# Fitting a helical minibinder to an NTF2 fold immunity protein

Greasy and charged side chains sit close together on this site, an exposed surface of an NTF2 fold immunity protein domain-containing protein from Duganella sp. Root198D2. A binder must cover methionines and phenylalanines while accommodating the acids and arginines beside them.

Target sequence: MATTETMLGNAKAVATEFFHEMTEWEKWCAEFDVNRSSEETHELRLTRLEAIFNNYLTAKALKHKQSRYEFLDFEMPPEFSHGISSVEPAEGGKVWVYKPTGMMNGRARFLMESEDGTWKVAFREDDVANTGKWRKALDL

Starting binder, 91 residues: VREIYELRESPDFFERVDPDTLRRHLERLRDFFERRRDDPVARAALDDIDYMMRELRGIRSPDSREFFILLNYFRRFLRLTEPFFEDEGDE

Co-folded model of the target and the binder:
């Protein structure tokens, strides 16, 4: 039987792995010469992002179109390279993982859910300017 | 200002926004948020607009990797600030 501390640690570990993979994707996107904006470059970015999401997102989240698939947004310095600032229990045995966004002094939080004993990312909320007001994000 | 946000969805965003165009957009956004400084979101947006304008001064070519990175930052900024306009209406 997992303790709350063990549960939080396991969810945090998966979120850390997800953030690392997203960070590497962002760095990789920034290395392409997209001033030419070829379909080939776009497809390579999309394919790698899909592989990350397939590994880390809940089944429900995978069924919804994420706007990041359409726009392939990335940042430098990478948005996901900002460390986890805190982790806390959420309702229903779920876990919130918090991090700075690196833009507008904002914060993001990611809801982690366990699917058949495997932690997954369910969705993201943003507190855009660190005002305490959370809004559902359009993408991860 | 709203037309700037609509451009974000354009499939040719990176071809349409050259350095002079980005500067004009940032200046218009700065004017918009300056008028709303009592809102903490607007104050945070102004800080990021200042950051982008500083980065833009170092851009020597629309074909540079630095400009491509800046444009991606700008498009993320537009996404984060768009709900502000849904509550405030057009400029």
């Amino acid at each position: 039987m997992a303790t709350t501390e063990t549960m939080l640690g396991n969810a945090k570990a998966v979120a850390t792995e997800f953030f690392h993979e997203m960070t590497e994707w962002e760095k990789w996107c920034a290395e392409f010469d997209v001033n030419r904006s070829s379909e080939e470059t776009h497809e390579l970015r999309l394919t790698r992002l899909e592989a990350i999401f397939n590994n880390y997102l809940t089944a429900k989240a995978l069924k919804h179109k994420q706007s990041r698939y359409e726009f392939l947004d990335f940042e430098m310095p990478p948005e996901f390279s900002h460390g986890i600032s805190s982790v806390e229990p959420a309702e229903g045995g779920k876990v919130w993982v918090y991090k700075p966004t690196g833009m507008m002094n904002g914060r993001a939080r990611f809801l982690m859910e366990s699917e058949d004993g495997t932690w997954k990312v369910a969705f993201r909320e943003d507190d855009v300017a660190n005002t305490g007001k959370w809004r559902k994000a359009l993408d991860l | 200002v709203r037309e700037i946000y609509e451009l974000r969805e354009s499939p040719d965003f990176f071809e349409r926004v050259d350095p002079d165009t980005l500067r004009r957009h940032l200046e218009r956004l700065r004017d918009f948020f300056e008028r709303r400084r009592d809102d903490p979101v607007a104050r945070a947006a102004l800080d990021d607009i200042d950051y982008m304008m500083r980065e833009l001064r170092g851009i020597r070519s629309p074909d540079s990797r630095e400009f491509f990175i800046l444009l991606n930052y700008f498009r993320r900024f537009l996404r984060l600030t768009e709900p502000f306009f849904e509550d405030e209406g057009d400029e």

All structures and shifts in binding here are computed, and none has been checked by experiment. Each variant is built on, and compared with, the best design so far, called the reference.

## The nonpolar contacts of helices 3 and 4

Q: What do R8Y, D63W and I69F do to the starting binder?

A: Predicted binding is about unchanged, so the reference stays. F69 rests on target A30 and M76, as isoleucine does. Y8 sits more fully against target F71, and W63 only grazes the target.

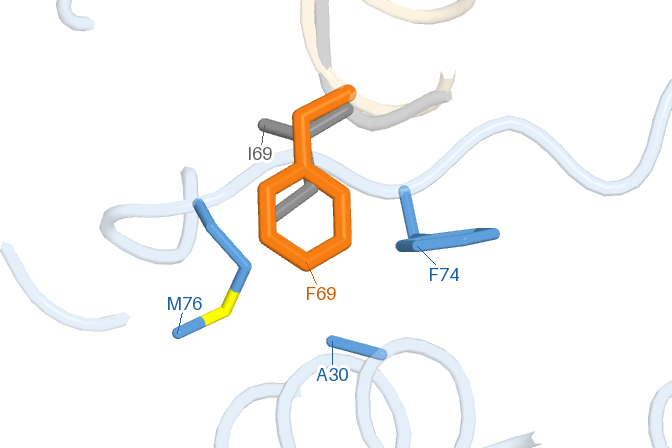
Binder I69F near target A30, F74 and M76, with the old side chain gray, the new one orange and target residues blue. These views use one predicted model apiece and draw its polar contacts as dashes; the discussion ignores those that don't recur across predictions.

Q: How does the binder take P40F, F68K and Y73F?

A: They are predicted to diminish binding sharply. F40 loses proline's contact with target T131, and K68 loses the ring's contacts with target R45 and F74. F73 still meets target M103, so the other two mutations are likelier culprits.

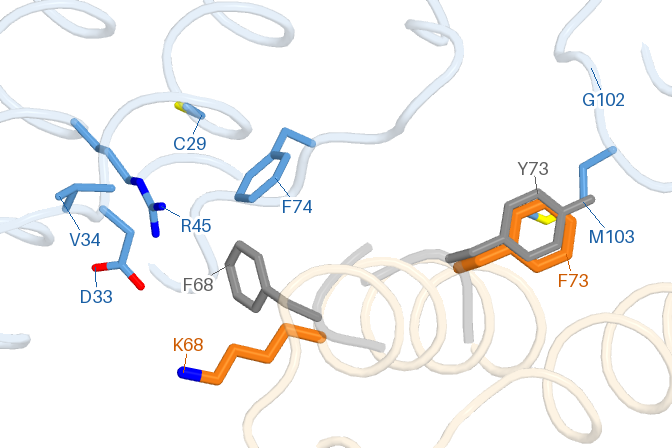
Binder F68K and Y73F with target V34, R45, F74 and M103.

Q: What about D48Y with I69R?

A: This pair is predicted to diminish binding. Y48 touches target M103 and M104 but gives up aspartate's hydrogen bond to the M104 backbone. R69 leaves target A30 and hardly reaches M76, plausibly because a charge suits that nonpolar patch poorly. The whole binder also shifts.

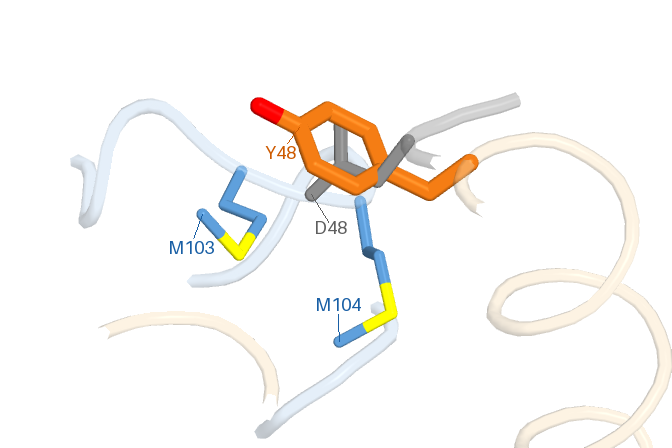
Binder D48Y with target M103 and M104.

Q: And R8Q with Y51R?

A: The variant is predicted to boost binding and becomes the reference. Q8 brushes target F71 much as arginine does. R51, on helix 3, skims target M76, P77 and G102, where tyrosine has no lasting contact. Such light touches do not explain the gain.

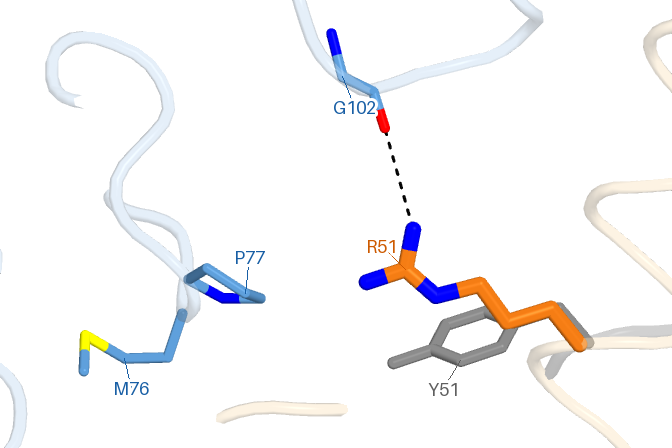
Binder Y51R with target M76, P77 and G102.

## Around the target loop from L72 to M76

Q: What follows from F14W and Y73V?

A: Predicted binding holds level, and the reference stays. W14, in a loop, keeps a backbone hydrogen bond to target R36, though it no longer lies against that residue. V73 retains tyrosine's contacts with target E75 and M103, suggesting that a ring is optional here.

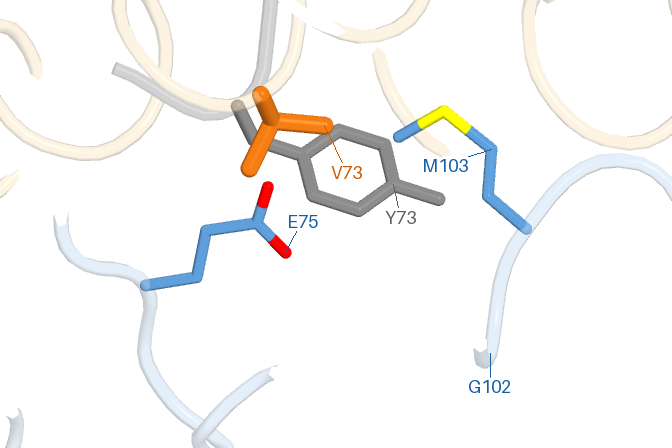
Binder Y73V with target E75, G102 and M103.

Q: How do D63Y, N72H and D87A fare?

A: Together they are predicted to boost binding, and all three carry forward. H72, on helix 4, keeps asparagine's contact with target F74 and adds a hydrogen bond to target D73. Y63 still only grazes target V34, and position 87 stays clear of the target. Histidine, a ring that can donate a hydrogen bond, is a plausible contributor, though it is not tested alone.

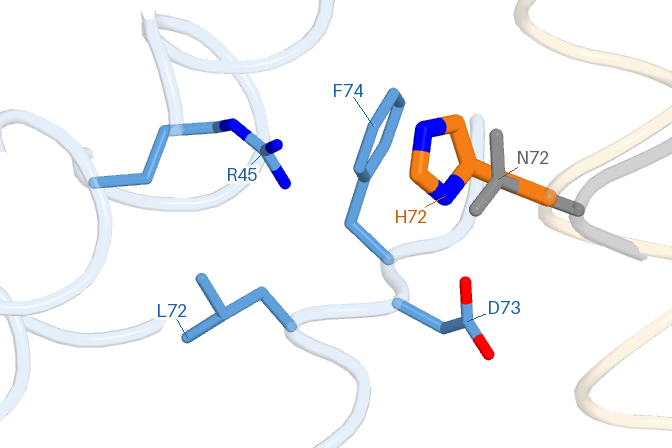
Binder N72H with target R45, L72, D73 and F74.

Q: What happens with F14Y and I69L?

A: A large drop in binding is predicted. Neither residue at position 14 holds a contact in this comparison. I69 touches target A30, F74 and M76, whereas L69 keeps only M76, and binder H72 loses its hydrogen bond. Leucine branches farther from the backbone and may fit less well despite its equal size.

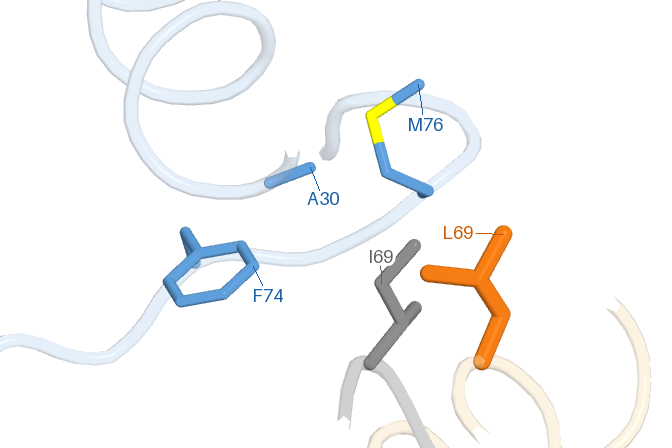
Binder I69L with target A30, F74 and M76.

Q: What is the effect of A44E and R65A?

A: They are predicted to diminish binding. E44 keeps alanine's contacts with target M104 and A129 and adds N105. A65 cannot replace arginine's hydrogen bonds to the target backbone at A30, E31 and F32. That loss is a likely cause, although putting an acid beside methionine may also cost something.

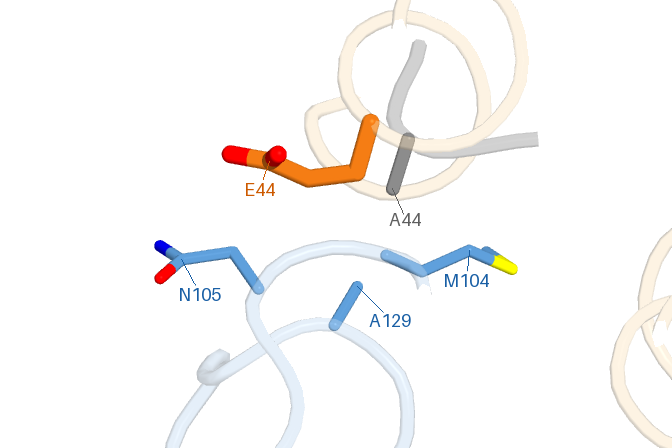
Binder A44E with target M104, N105 and A129.

Q: How does I69L do alongside R79V?

A: Again the mutations are predicted to diminish binding steeply. L69 keeps target F74 and M76 but misses A30, and the binder's H72 hydrogen bond disappears. V79 trades arginine's hydrogen bond to target S67 and contact with F71 for a contact with L138. Two large losses sharing I69L cast suspicion on leucine.

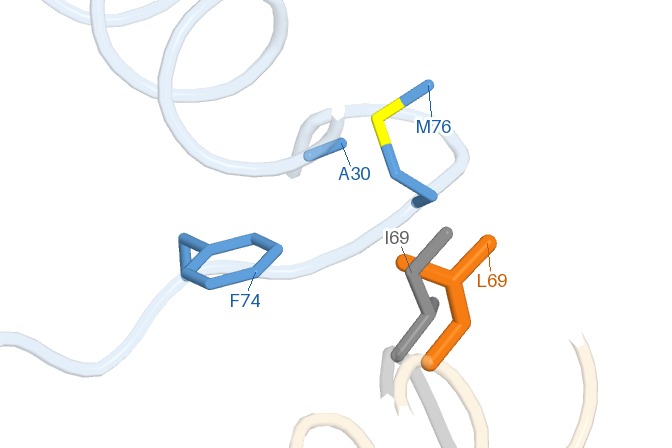
Binder I69L, paired here with R79V, near target A30, F74 and M76.

Q: Where do Q8I and Y73I lead?

A: This pair is predicted to boost binding and is adopted as the reference. I8, on helix 1, settles against target F71, a natural partner for a hydrocarbon side chain. I73 lightly touches target F74, E75, M76 and M103 in place of tyrosine's firmer contacts with E75 and M103. Binder R79 also gains a salt bridge to target D139. Either mutation could be responsible.

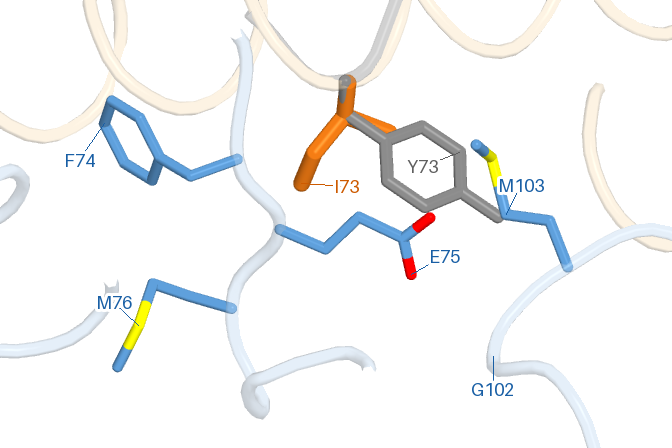
Binder Y73I with target F74, E75, M76, G102 and M103.

## The acidic cluster and the methionine loop

Q: What comes of R76P and P83R?

A: Predicted binding falls a long way. R76 forms salt bridges with target E75, E79 and D139, while P76 merely touches D73 and may distort helix 4. R83 keeps proline's contact with target R135 but brings two positive charges together.

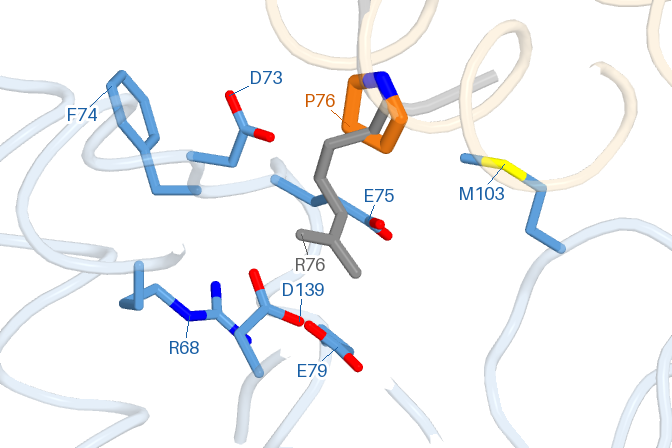
Binder R76P with target D73, E75, E79 and D139.

Q: What about A44G, A45V and R76M?

A: The trio is predicted to diminish binding severely. No reliable bound arrangement emerges, so the new contacts are unknown. Methionine cannot form R76's salt bridges, and the other mutations alter two helix 3 alanines that lie against target M104. Any of these could matter.

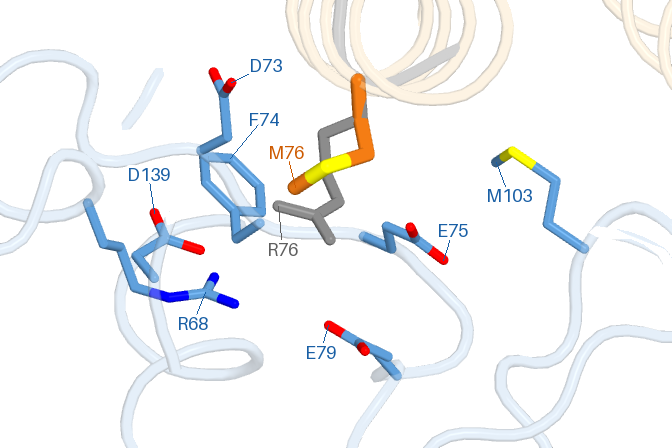
Binder R76M with target D73, E75, E79 and D139.

Q: How does the interface respond to A45P, I69M and F77M?

A: They are predicted to diminish binding. P45 still touches target M104, though proline can strain a helix. M69 keeps target F74 and M76 but, like leucine, loses A30. M77 meets target M103 instead of the M104 that phenylalanine covers.

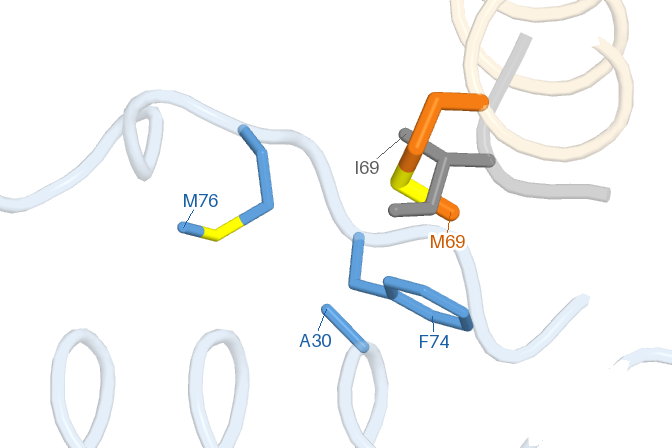
Binder I69M with target A30, F74 and M76.

## The rim near target A30 to R45

Q: What do D48E, G58R and F68Y change?

A: Predicted binding barely moves, and the reference is kept. E48 preserves the hydrogen bond to the target M104 backbone, and position 58 remains out of contact. Y68 stays on target F74 while adding V34 and R36. Both interface mutations conserve the original chemistry, which may be why they are tolerated.

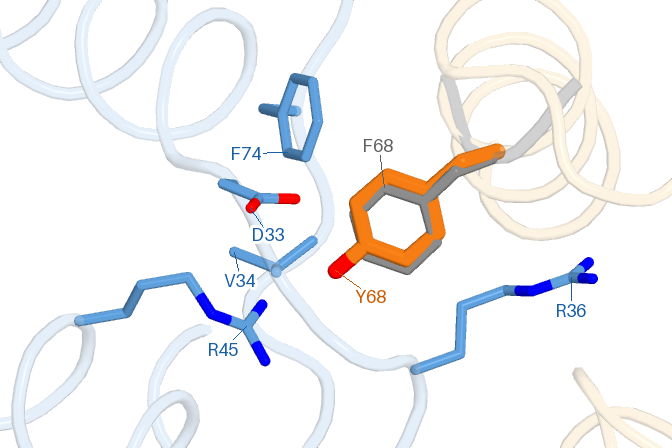
Binder F68Y with target V34, R36, R45 and F74.

Q: What is the result of R51Q with R65M?

A: The pair is predicted to diminish binding greatly. Q51 gives up only faint contacts around target G102. M65 loses arginine's contacts with target A30 and E31, including the hydrogen bond to the E31 backbone. As with R65A, the inference is that length and a hydrogen bond donor are needed together.

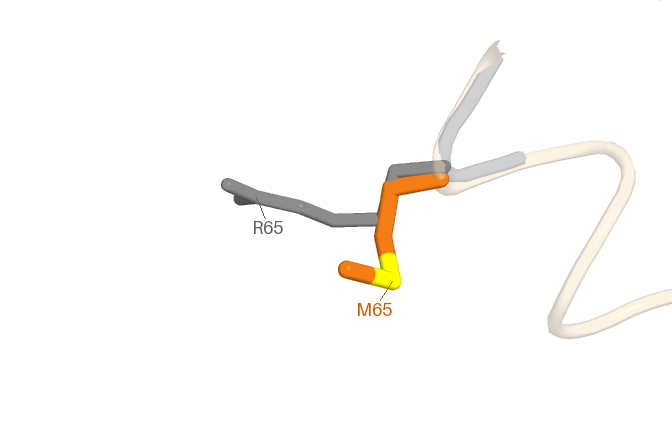
Binder R65M, with the old binder laid onto the new pose and no target residue near enough to draw.

Q: And F67A, F68H and F77T?

A: These are predicted to diminish binding. Position 67 has no stable target contact either way. H68 hydrogen bonds to target R45 but leaves F74, while T77 leaves target M104 and scarcely reaches M103. Losing two large nonpolar contacts may outweigh the new bond.

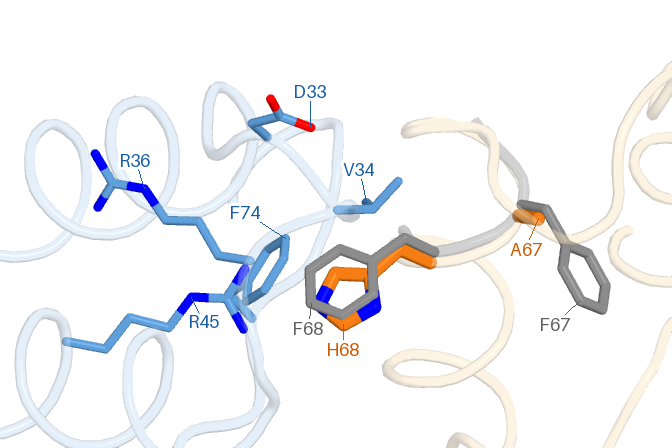
Binder F68H and F67A with target V34, R36, R45 and F74.

Q: How does F68Y behave with E9Y?

A: Binding is predicted to stay much the same, so the reference stands. Y9 removes an acid near target E70 and lies against F71. Y68 now hydrogen bonds to target R45 instead of resting on F74, and binder H72 loses its bond to target D73. Neither lost contact seems indispensable.

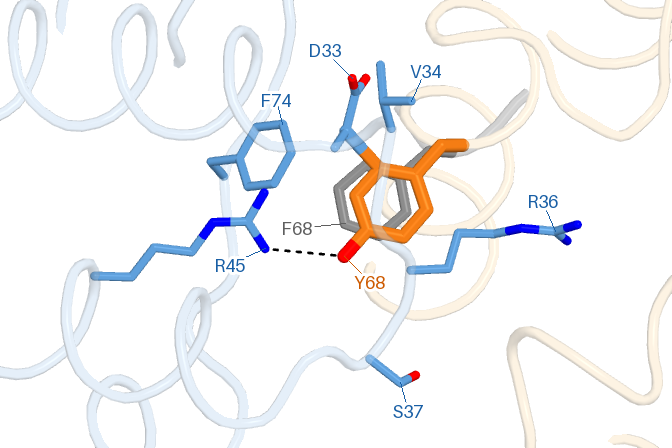
Binder F68Y with target V34, R36, R45 and F74.

Q: What do R51E and Y63R do?

A: They leave predicted binding about where it is and are not carried forward. E51 drops arginine's faint contacts, while R63 hydrogen bonds to target N35 where tyrosine has no firm contact. Tolerance of this charge reversal suggests that R65M, more than R51Q, drives the loss in their shared variant.

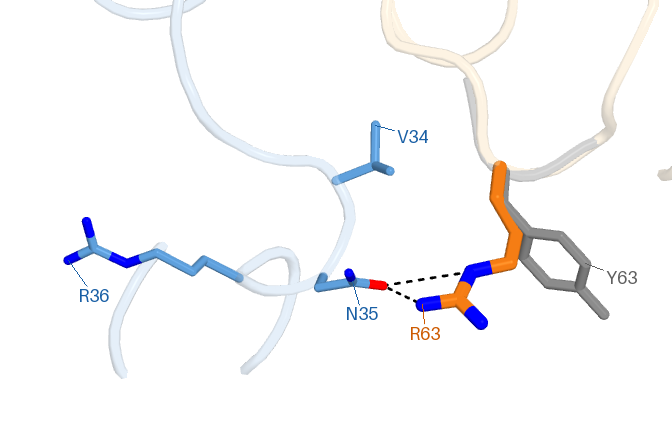
Binder Y63R with target V34, N35 and R36.

## What this target wants

The best design is the reference established by Q8I and Y73I. Relative to the start it carries R8I, Y51R, D63Y, N72H, Y73I and D87A, which together are predicted to boost binding greatly, with a confidently modelled interface.

Final binder: VREIYELIESPDFFERVDPDTLRRHLERLRDFFERRRDDPVARAALDDIDRMMRELRGIRSPYSREFFILLHIFRRFLRLTEPFFEAEGDE

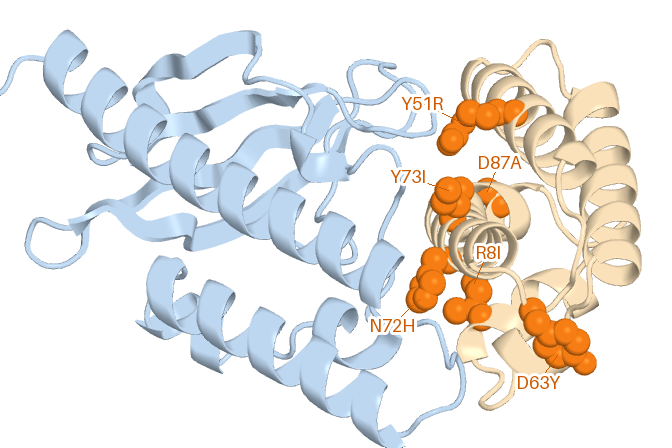
The final complex, with the target pale blue, the binder pale orange and side chains that differ from the start as orange spheres.

Because mutations come in groups, each preference is an inference. The predictions favor a helix 4 whose arginines meet the target's polar groups: R65 at the backbone around E31, R75 at D73, R76 among E75, E79 and D139, and R79 at S67 and D139. Between them, they favor phenylalanine or tyrosine at binder position 68, histidine at 72 beside target D73 and F74, and isoleucine at 69. Phenylalanine at 69 also reaches target A30 and appears tolerated early on.

The favored design covers target M104 with binder A44, A45, F77 and L80, and an acid at 48 bonds to its backbone. Isoleucine suits binder positions 8 and 73, while 51 and 63 appear permissive.

The predictions argue against replacing binder R65, R76 or R79 with nonpolar residues, shrinking F77, putting lysine or histidine at 68, or adding prolines to the contact helices. At 69, they disfavor arginine, methionine and especially leucine, all of which lose touch with target A30.